Changing an antibody Fv against a Pseudomonas MarR-family regulator, round by round

The target is a transcriptional regulator of the MarR family from Pseudomonas, a group of bacterial proteins that typically bind DNA and control gene expression. The sequence shown may be one domain of it.

Target sequence: MEAFFFGYQAFTAKADEMLERRGLSRVHQRIVFFIGRYPDLSVKELLDRLGVSKQALNMPLRQLTEMGLVQGVASPTDKRKRLLCLTPDGTSLEESLRREQVKLLQKAFAQAGEAAVDGWMAVNRALGDSRQA

The binder is an antibody Fv, a heavy and a light variable domain, with each chain numbered sequentially from its first residue.

Starting design: VH: DVQLQESGPSLVKPSQTLSLTCSVTGDSDDTAFSSWIRKFPGNRLEYMGYVLSDGRTYYNPSLKSRISITRDTSKNQYYLDLNSVTTEDTATYYCANIALDYWGQGTLVTVSA VL: DIVLTQSPATLSVTPGNSVSLSCRASQSVSNNLHWYQQKSHESPRLLIKYVKTLESGIPSRFSGSGSGTDFTLSINSVETEDFGMYFCQQYYRYMATFGGGTKLEIK

Computed backbone of the complex, before any changes:
């Protein structure tokens, strides 16, 4: 249990520092991640993916929009529907955060070796599947 | 300082593939990343597309069937391939970051028989 | 596609005078409109993001205004180093497009 906790702290530390310099938090990172990964999300679809209330989303999303990281655009098929996408600055931020986390994982994988990486994947897959049962 | 430098052939024959390399050097964590832009004779600029570190790409629909943008993170290099070129592809080609605030010097590519 | 139309194509000015360059979008780009300068034999340089936000190191004589479909770049008291090409650029959704440019030249 301690290894999982400290591993998670290490995994998030650099990204948290980068976010904090911008006055942002992990919720902002999750928002830009989902908008970047799933182009043309509605706010409703974003709420569903984040698993948060509209009240919990409203201020972080407004902050990202005012900072020029996220934009709302009209749906090409329904002009009354607002869709979310990243700006170039938002794409750059999401990319930079994700790259730092990948660098940490790659370093840890190289130190631990292939068998440990396989075990780590198997454990995480098992945890994910237990939610289905 | 971040520097972006384009390299590749200055002359390409019609129907061939235009292949360019963008090399990124210098002191930058801001690596989100190789956009390609071209400037035609007559000063028209055209955004071509970009690639992200996880391999996701976004291409100008007018080029979508002909363009490929790829990367090699170990070399900090990004590549543009434009297939089946014609004389209309003669332009100065620039690489830039996705935010378009760092641009390379540009390289003129002439497509001529 | 969103088309950006810049006018005039060429603008002649005596240094010290002020100018305004126009950019009109074929449909609303909200505030996702940006301005670039390109001098002879140089790469484009970003001047203004999001209609009115000056980039670091850009002189305060440059300013931007407008919204939706109509945008203006203004240069108060033009200096000799300001001559060159000026482009507007939009990034509404994923498809960036550029205007045809305005050449600023000495009168």
């Amino acid at each position: 249990m301690e290894a999982f906790f400290f591993g998670y702290q290490a995994f998030t530390a650099k990204a948290d520092e980068m976010l904090e310099r911008r006055g942002l938090s992990r919720v902002h990172q999750r928002i830009v991640f989902f908008i970047g990964r799933y182009p043309d999300l509605s706010v409703k679809e974003l709420l569903d993916r984040l698993g948060v209330s509209k009240q919990a989303l409203n201020m972080p999303l407004r902050q990202l929009t005012e900072m020029g990281l996220v934009q709302g655009v009209a749906s090409p098929t329904d002009k009354r529907k607002r869709l979310l996408c990243l700006t170039p600055d938002g794409t750059s931020l999401e990319e930079s955060l994700r790259r730092e986390q990948v660098k940490l994982l790659q370093k840890a994988f190289a130190q631990a070796g292939e068998a440990a990486v396989d075990g780590w994947m198997a454990v995480n897959r098992a945890l994910g599947d237990s939610r289905q049962a | 300082d971040v520097q972006l430098q384009e390299s590749g052939p200055s002359l390409v024959k019609p129907s061939q593939t235009l292949s360019l390399t963008c090399s990124v050097t210098g002191d930058s964590d801001d690596t989100a990343f190789s956009s390609w832009i071209r400037k035609f004779p007559g000063n028209r600029l055209e955004y071509m597309g970009y690639v992200l570190s996880d391999g996701r790409t976004y291409y100008n629909p007018s080029l979508k069937s002909r363009i490929s943008i790829t990367r090699d993170t170990s070399k900090n290099q990004y590549y543009l391939d434009l297939n089946s070129v014609t004389t209309e592809d003669t332009a100065t080609y620039y690489c830039a970051n996705i935010a378009l605030d760092y641009w390379g010097q540009g390289t003129l590519v002439t497509v001529s028989a | 596609d969103i088309v950006l139309t810049q006018s005039p194509a060429t603008l002649s000015v005596t240094p010290g005078n002020s100018v305004s360059l126009s950019c009109r979008a074929s449909q609303s780009v909200s505030n996702n409109l940006h301005w670039y300068q390109q001098k002879s034999h140089e790469s484009p340089r970003l001047l203004i993001k999001y209609v009115k936000t000056l980039e670091s190191g850009i002189p305060s004589r440059f300013s931007g205004s407008g919204s939706g479909t109509d945008f203006t770049l203004s240069i108060n008291s033009v200096e000799t180093e300001d001559f060159g090409m000026y482009f507007c650029q939009q990034y509404y959704r994923y498809m960036a497009t550029f205007g045809g440019g305005t050449k600023l030249e000495i009168k």

The site has two faces. On one side is a target helix carrying Glu95, Arg98 and Arg99, which offers charge of both signs to the heavy chain. On the other are strand residues Gln71, Val73 and Cys85, with Asp40, Gly68, Pro88 and Asp89 in the loops nearby, and these mostly meet the light chain. In the starting design, heavy Ser53 and Asp54 engage the helix, heavy Ile98 packs against Thr91 and Pro88, and light Lys49 forms a salt bridge with Asp89. Everything said here about structure and binding is inferred by computation; none of it has been observed in an experiment. Each round mutates the incumbent, the best design so far, and is compared with it.

Round 1 takes light tyrosine 50 to asparagine. The tyrosine sits in CDR-L2, where its side chain packs on the target's Gly68, hydrogen-bonds to that residue's backbone and also hydrogen-bonds to Asp89. The mutation is predicted to strengthen binding, and it becomes part of the incumbent. Asparagine makes no lasting contact with the target, so the contacts do not explain the gain. They show only that the tyrosine's visible interactions can be given up.

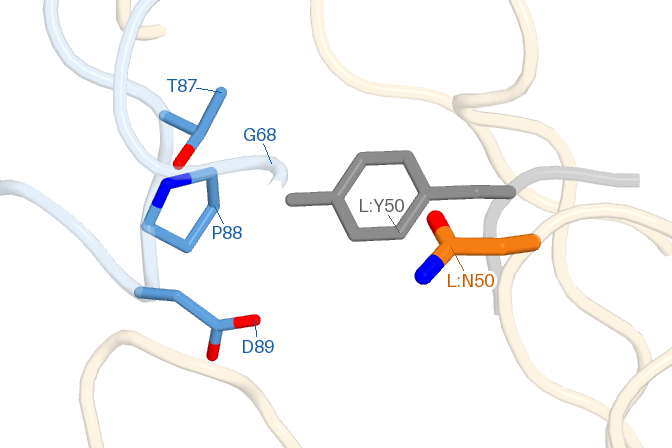
Light tyrosine 50 to asparagine, with the old side chain in gray, the new one in orange and the target's Gly68, Thr87, Pro88 and Asp89 in blue. Throughout, dashed lines are the polar contacts of just the one model drawn; the text counts only contacts that most of the models share.

Round 2 takes light tyrosine 94 to phenylalanine. This CDR-L3 tyrosine packs against the target's Cys85. Predicted binding is essentially unchanged, and the incumbent stays. Phenylalanine packs on Pro39 instead. The likely reason for the tie is that an aromatic ring remains to cover this partly nonpolar patch.

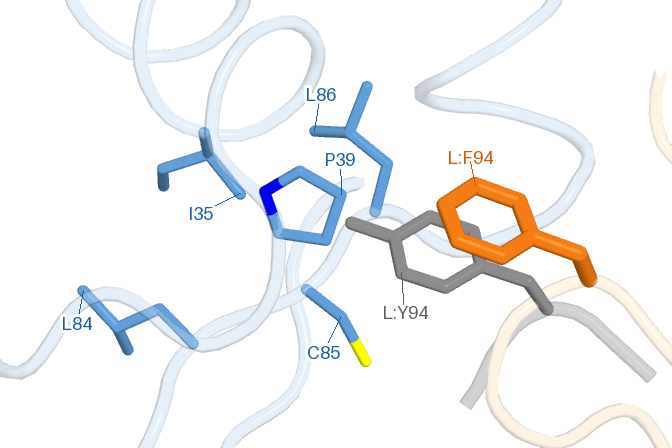
Light tyrosine 94 to phenylalanine, with the target's Ile35, Pro39, Leu84, Cys85 and Leu86.

Round 3 makes two CDR-L3 mutations together: light tyrosine 91 to tryptophan and light arginine 93 to glycine. Tyrosine 91 packs on the target's Pro88, while arginine 93 forms a salt bridge with Asp40 and packs on Val73 and Pro76. The pair is predicted to strengthen binding and is carried forward. Tryptophan 91 keeps the packing on Pro88, and the backbones of both new residues hydrogen-bond to Gln71. Light Tyr94 now reaches the backbone of Asp40 with its side chain, and the backbone of heavy Asp29 bonds to Ser96. On the heavy side, Asp54 no longer packs on Arg98 and Arg71 loses a salt bridge with Glu95. Tryptophan's larger aromatic surface may help against the proline, but this round cannot divide the credit between the two mutations.

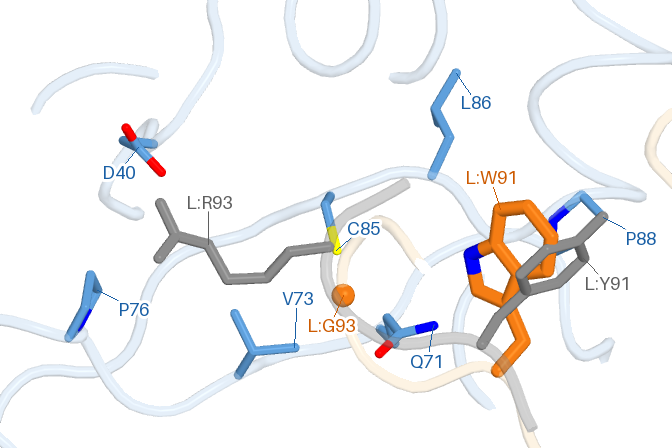
Light tyrosine 91 to tryptophan and arginine 93 to glycine, with the target's Asp40, Gln71, Val73, Pro76, Cys85, Leu86 and Pro88.

Round 4 takes heavy serine 53 to arginine. In CDR-H2, the serine's backbone hydrogen-bonds to the target's Glu95 and its side chain hydrogen-bonds to Arg98. The change is predicted to leave binding about where it was, so serine stays. Arginine keeps the backbone bond and adds packing and a salt bridge with Glu95, but it also brings positive charge close to Arg99. Attraction to one neighbor and repulsion from the other may roughly cancel.

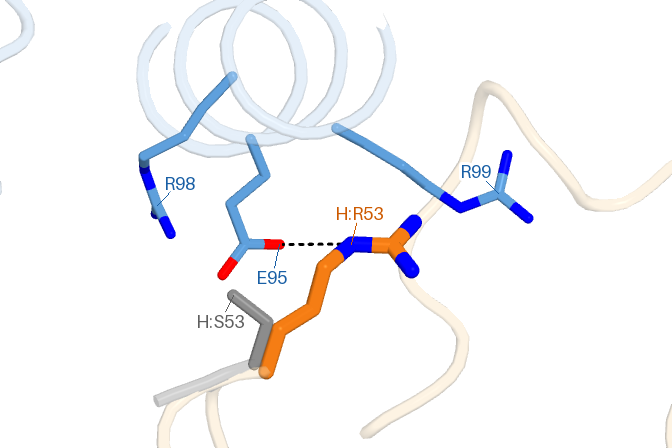
Heavy serine 53 to arginine, with the target's Glu95, Arg98 and Arg99.

Round 5 takes heavy phenylalanine 33 to serine. This CDR-H1 phenylalanine packs on the target's Glu95 in the starting design but has no lasting contact in the incumbent. The mutation is predicted to strengthen binding, and serine 33 enters the incumbent. Serine hydrogen-bonds to Glu95 through both its backbone and its side chain, and heavy Ala32 and Ser53 now pack on the same glutamate. One cost is that heavy Asp29 lies near Glu100, a like charge. A small polar residue probably suits the acidic Glu95 better than a bulky greasy one.

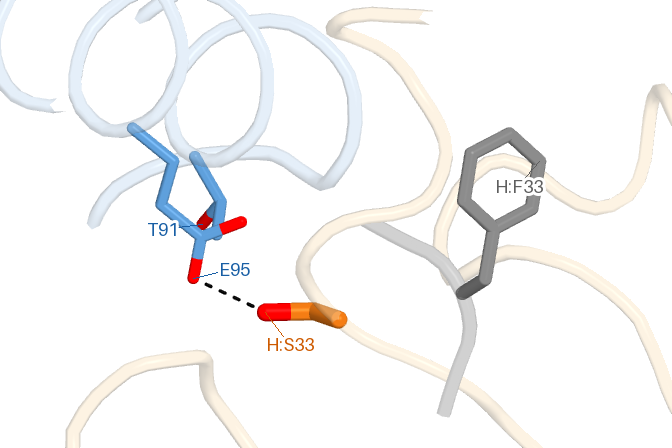
Heavy phenylalanine 33 to serine, with the old binder laid onto the new pose and the target's Thr91 and Glu95 shown.

Round 6 takes heavy alanine 99 to serine. The alanine, in CDR-H3, makes only marginal contact with the target's Pro88 and Asp89. Predicted binding holds level, and the incumbent is kept. Serine does hydrogen-bond to Asp89 and Ser92, yet these added bonds bring no clear predicted benefit, and the contacts do not say why.

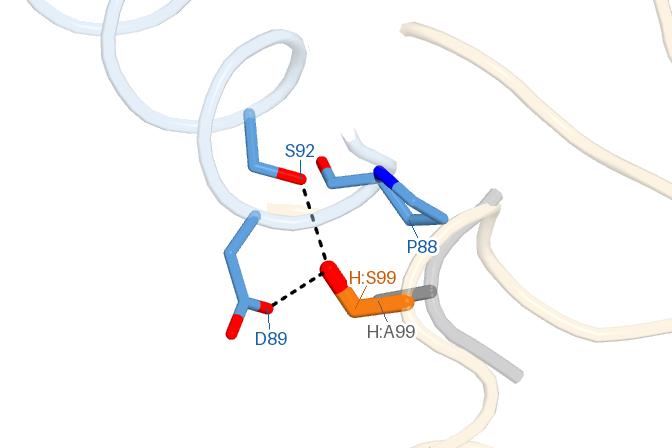
Heavy alanine 99 to serine, with the target's Pro88, Asp89 and Ser92.

Round 7 makes one mutation in each chain: heavy serine 33 to arginine and light tyrosine 94 to arginine. Serine 33 holds Glu95 by backbone and side chain. Tyrosine 94 packs on Cys85 and hydrogen-bonds to Asp40, both to its side chain and to its backbone. Together the two arginines are predicted to weaken binding greatly, and both are dropped. The model settles on no reliable arrangement of the complex, so there are no new contacts to interpret. Opposite charge on the target's Glu95 and Asp40 is evidently not enough to rescue the pair, and the loss cannot be assigned to either mutation.

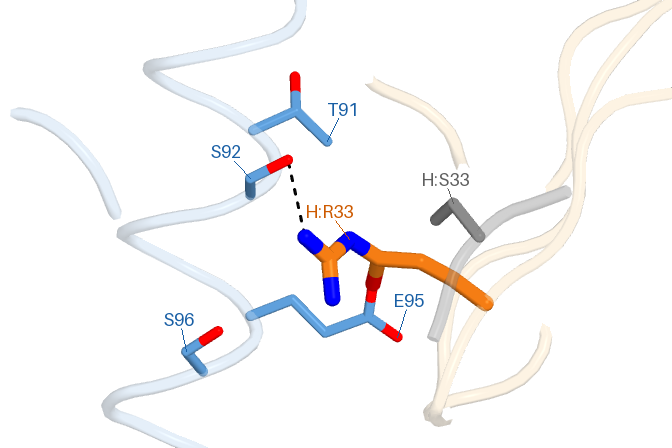
Heavy serine 33 to arginine, with the target's Thr91, Ser92, Glu95 and Ser96.

Round 8 again changes both chains: heavy isoleucine 98 to proline and light tyrosine 94 to tryptophan. The isoleucine, in CDR-H3, packs on the target's Pro88 and Thr91, and the tyrosine makes the same Cys85 and Asp40 contacts as before. The double mutant is predicted to weaken binding by a wide margin, and the incumbent stands. Here too the predicted pose is unreliable, so neither the cause nor the share of each mutation can be read from it.

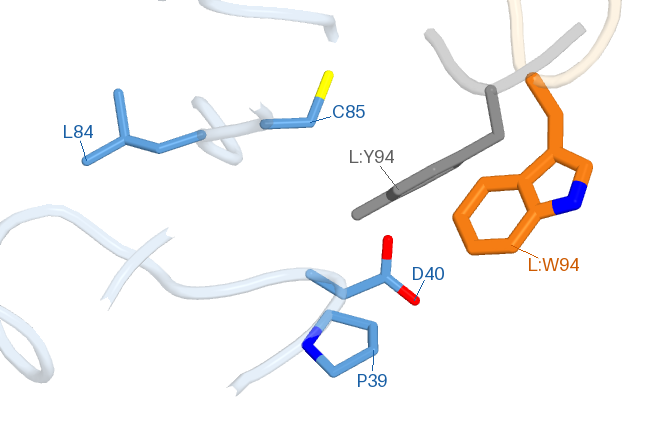
Light tyrosine 94 to tryptophan, with the variant laid onto the earlier design's pose and the target's Pro39, Asp40, Leu84 and Cys85 shown.

Round 9 takes light tryptophan 91 back to tyrosine, leaving glycine 93 in place. The tryptophan packs on the target's Pro88 while its backbone bonds to Gln71. The reversal is predicted to weaken binding, so tryptophan stays. Tyrosine keeps both contacts and even packs on Thr87, which means the contact list alone does not account for the loss. Tryptophan's larger aromatic surface is a plausible reason. This round also indicates that tryptophan matters alongside glycine 93, though glycine's own share remains unknown.

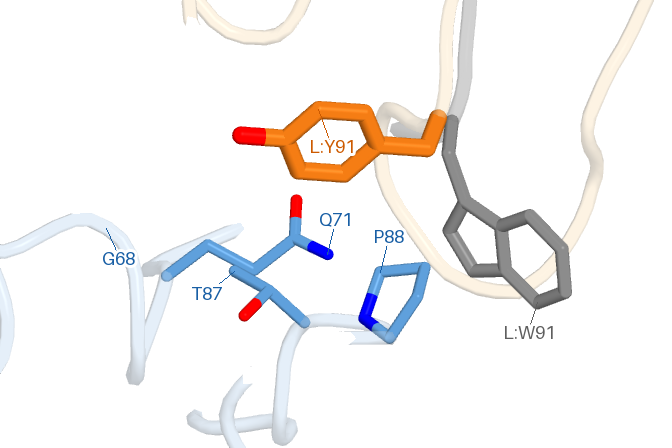
Light tryptophan 91 to tyrosine, with the target's Gly68, Gln71, Thr87 and Pro88.

Round 10 takes light tyrosine 92 to histidine. The tyrosine packs on the target's Val73, and its side chain hydrogen-bonds to the backbone of Ala74. The swap is predicted to make little difference to binding, and it is not adopted. Histidine keeps the Val73 packing but loses the bond to Ala74, and backbone bonds from heavy Ser28 to Arg99 and heavy Ser33 to Glu95 also disappear. The retained ring against Val73 may be what keeps the result level.

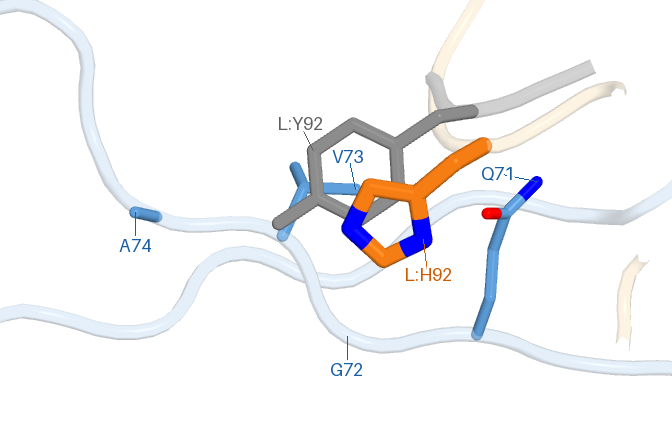
Light tyrosine 92 to histidine, with the target's Gln71, Gly72, Val73 and Ala74.

Round 11 mutates both neighbors in CDR-L3: light tryptophan 91 to valine and light tyrosine 92 to methionine. They start from the contacts just described, with Pro88 and Gln71 for the first and Val73 and Ala74 for the second. The combination is predicted to weaken binding severely and is rejected. Valine still packs on Pro88 but loses the backbone bond to Gln71, and methionine makes only slight contact with Gln71 and Val73. Heavy Asp29 gains packing on Arg99, while heavy Ala32 loses its packing on Glu95. Losing two aromatic rings at once is a likely reason, though the round does not separate them.

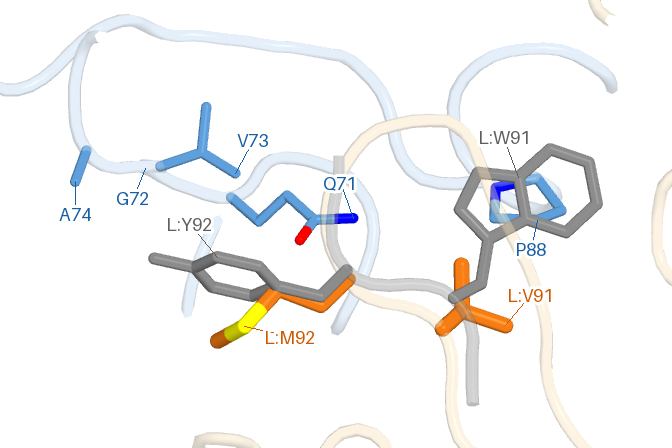
Light tryptophan 91 to valine and tyrosine 92 to methionine, with the target's Gln71, Gly72, Val73, Ala74 and Pro88.

Round 12 pairs heavy serine 33 to tyrosine with light tyrosine 94 to lysine. The serine bonds to Glu95, and the tyrosine to Asp40 with packing on Cys85. The pair is predicted to weaken binding strongly, and the incumbent remains. Lysine 94 forms a salt bridge with Asp40, but tyrosine 33 finds no lasting contact. Heavy Asp29 and Asp30 gain salt bridges with the target's Arg21 and Arg22, and the backbone of heavy Thr31 bonds to Ser96. In exchange, heavy Ser53 stops packing on Glu95, light Lys49 stops packing on Asp89, and light Tyr92 loses its bond to Ala74. New salt bridges do not make up for the loss, whose source stays shared between the two mutations.

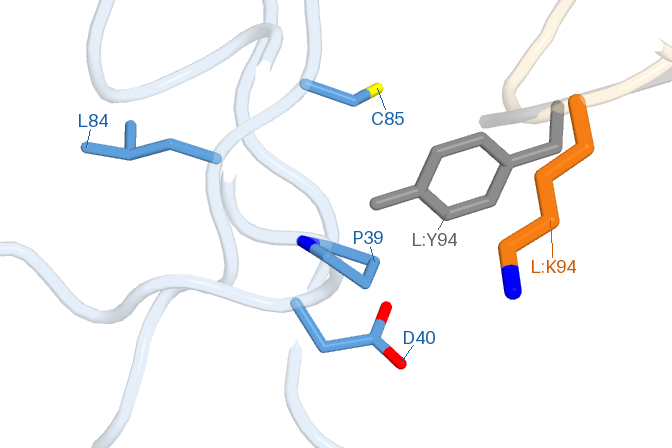
Light tyrosine 94 to lysine, with the target's Pro39, Asp40, Leu84 and Cys85.

Round 13 takes light tyrosine 94 to glutamate, with nothing else changed. The tyrosine has its usual contacts with the target's Asp40 and Cys85. Glutamate is predicted to weaken binding greatly, and tyrosine is retained. The new side chain has no lasting contact, light Gly93 loses its backbone bond to Gln71, and light Tyr92 bonds to the backbone of Gly72 instead of Ala74. A negative charge next to Asp40, in place of an aromatic ring, is the probable problem.

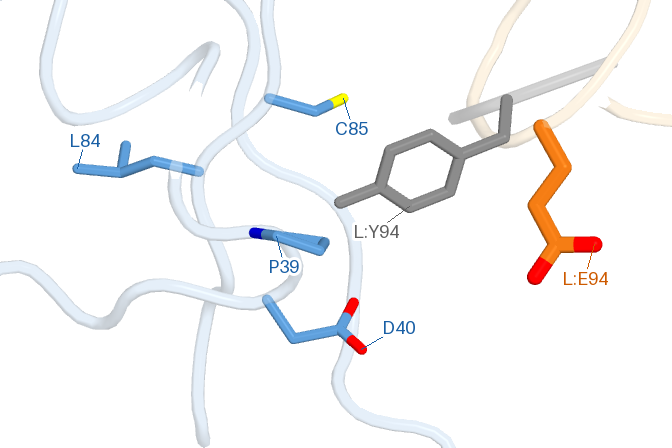
Light tyrosine 94 to glutamate, with the target's Pro39, Asp40, Leu84 and Cys85.

Round 14 takes light asparagine 32 to glutamine. In CDR-L1, the asparagine's side chain hydrogen-bonds to the target's Gln71. The mutation is predicted to strengthen binding, and glutamine joins the incumbent. It packs on Thr87 rather than bonding to Gln71, and the side chain of neighboring light Asn31 now hydrogen-bonds to the backbone of Thr65. The longer side chain may simply reach Thr87 better.

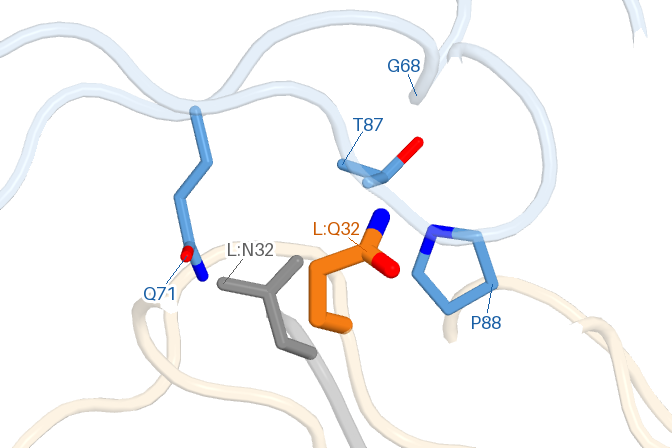
Light asparagine 32 to glutamine, with the target's Gly68, Gln71, Thr87 and Pro88.

This last incumbent is the best design overall. It carries heavy serine 33 and light glutamine 32, asparagine 50, tryptophan 91 and glycine 93, and is predicted to bind far more strongly than the starting design.

Final design: VH: DVQLQESGPSLVKPSQTLSLTCSVTGDSDDTASSSWIRKFPGNRLEYMGYVLSDGRTYYNPSLKSRISITRDTSKNQYYLDLNSVTTEDTATYYCANIALDYWGQGTLVTVSA VL: DIVLTQSPATLSVTPGNSVSLSCRASQSVSNQLHWYQQKSHESPRLLIKNVKTLESGIPSRFSGSGSGTDFTLSINSVETEDFGMYFCQQWYGYMATFGGGTKLEIK

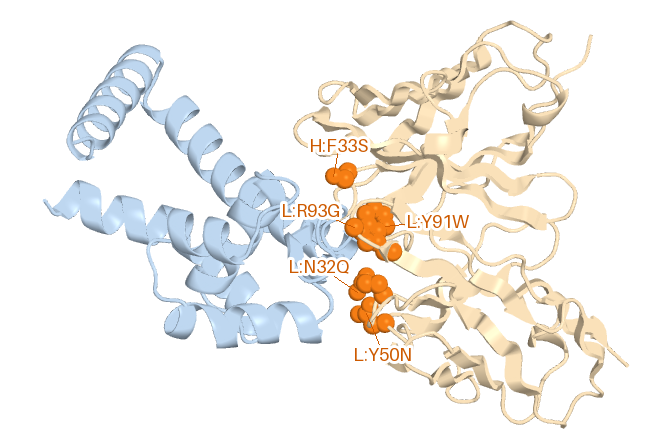
The whole final complex, with the target in pale blue, the binder in pale orange and the side chains that differ from the start as orange spheres.

For this target, the predictions favor a heavy chain that meets Glu95 with small residues. Serine at heavy 33 beats phenylalanine when tested alone, while arginine and tyrosine there appear only in failing pairs, so the case against them is suggestive. Serine at heavy 53 works, and arginine does about as well. Heavy Ile98 packs on Pro88 and Thr91 in the final design, but its one replacement, proline, was tested only with a second mutation.

The light chain should keep aromatic residues along CDR-L3. Tryptophan at 91 is favored over tyrosine against Pro88. At 92, tyrosine or histidine serves beside Val73. At 94, tyrosine or phenylalanine suits the patch around Pro39 and Cys85, and glutamate near Asp40 is the clearest thing to avoid. Arginine, lysine and tryptophan at 94 also look risky, though each was tested only alongside another mutation. Glycine at 93 is compatible with the best design, but its separate value is unproven. Glutamine at 32 is favored over asparagine, as is asparagine at 50 over tyrosine, even though the latter has no contact to explain it. The broader lesson is that an added hydrogen bond or salt bridge does not by itself predict a better binder here.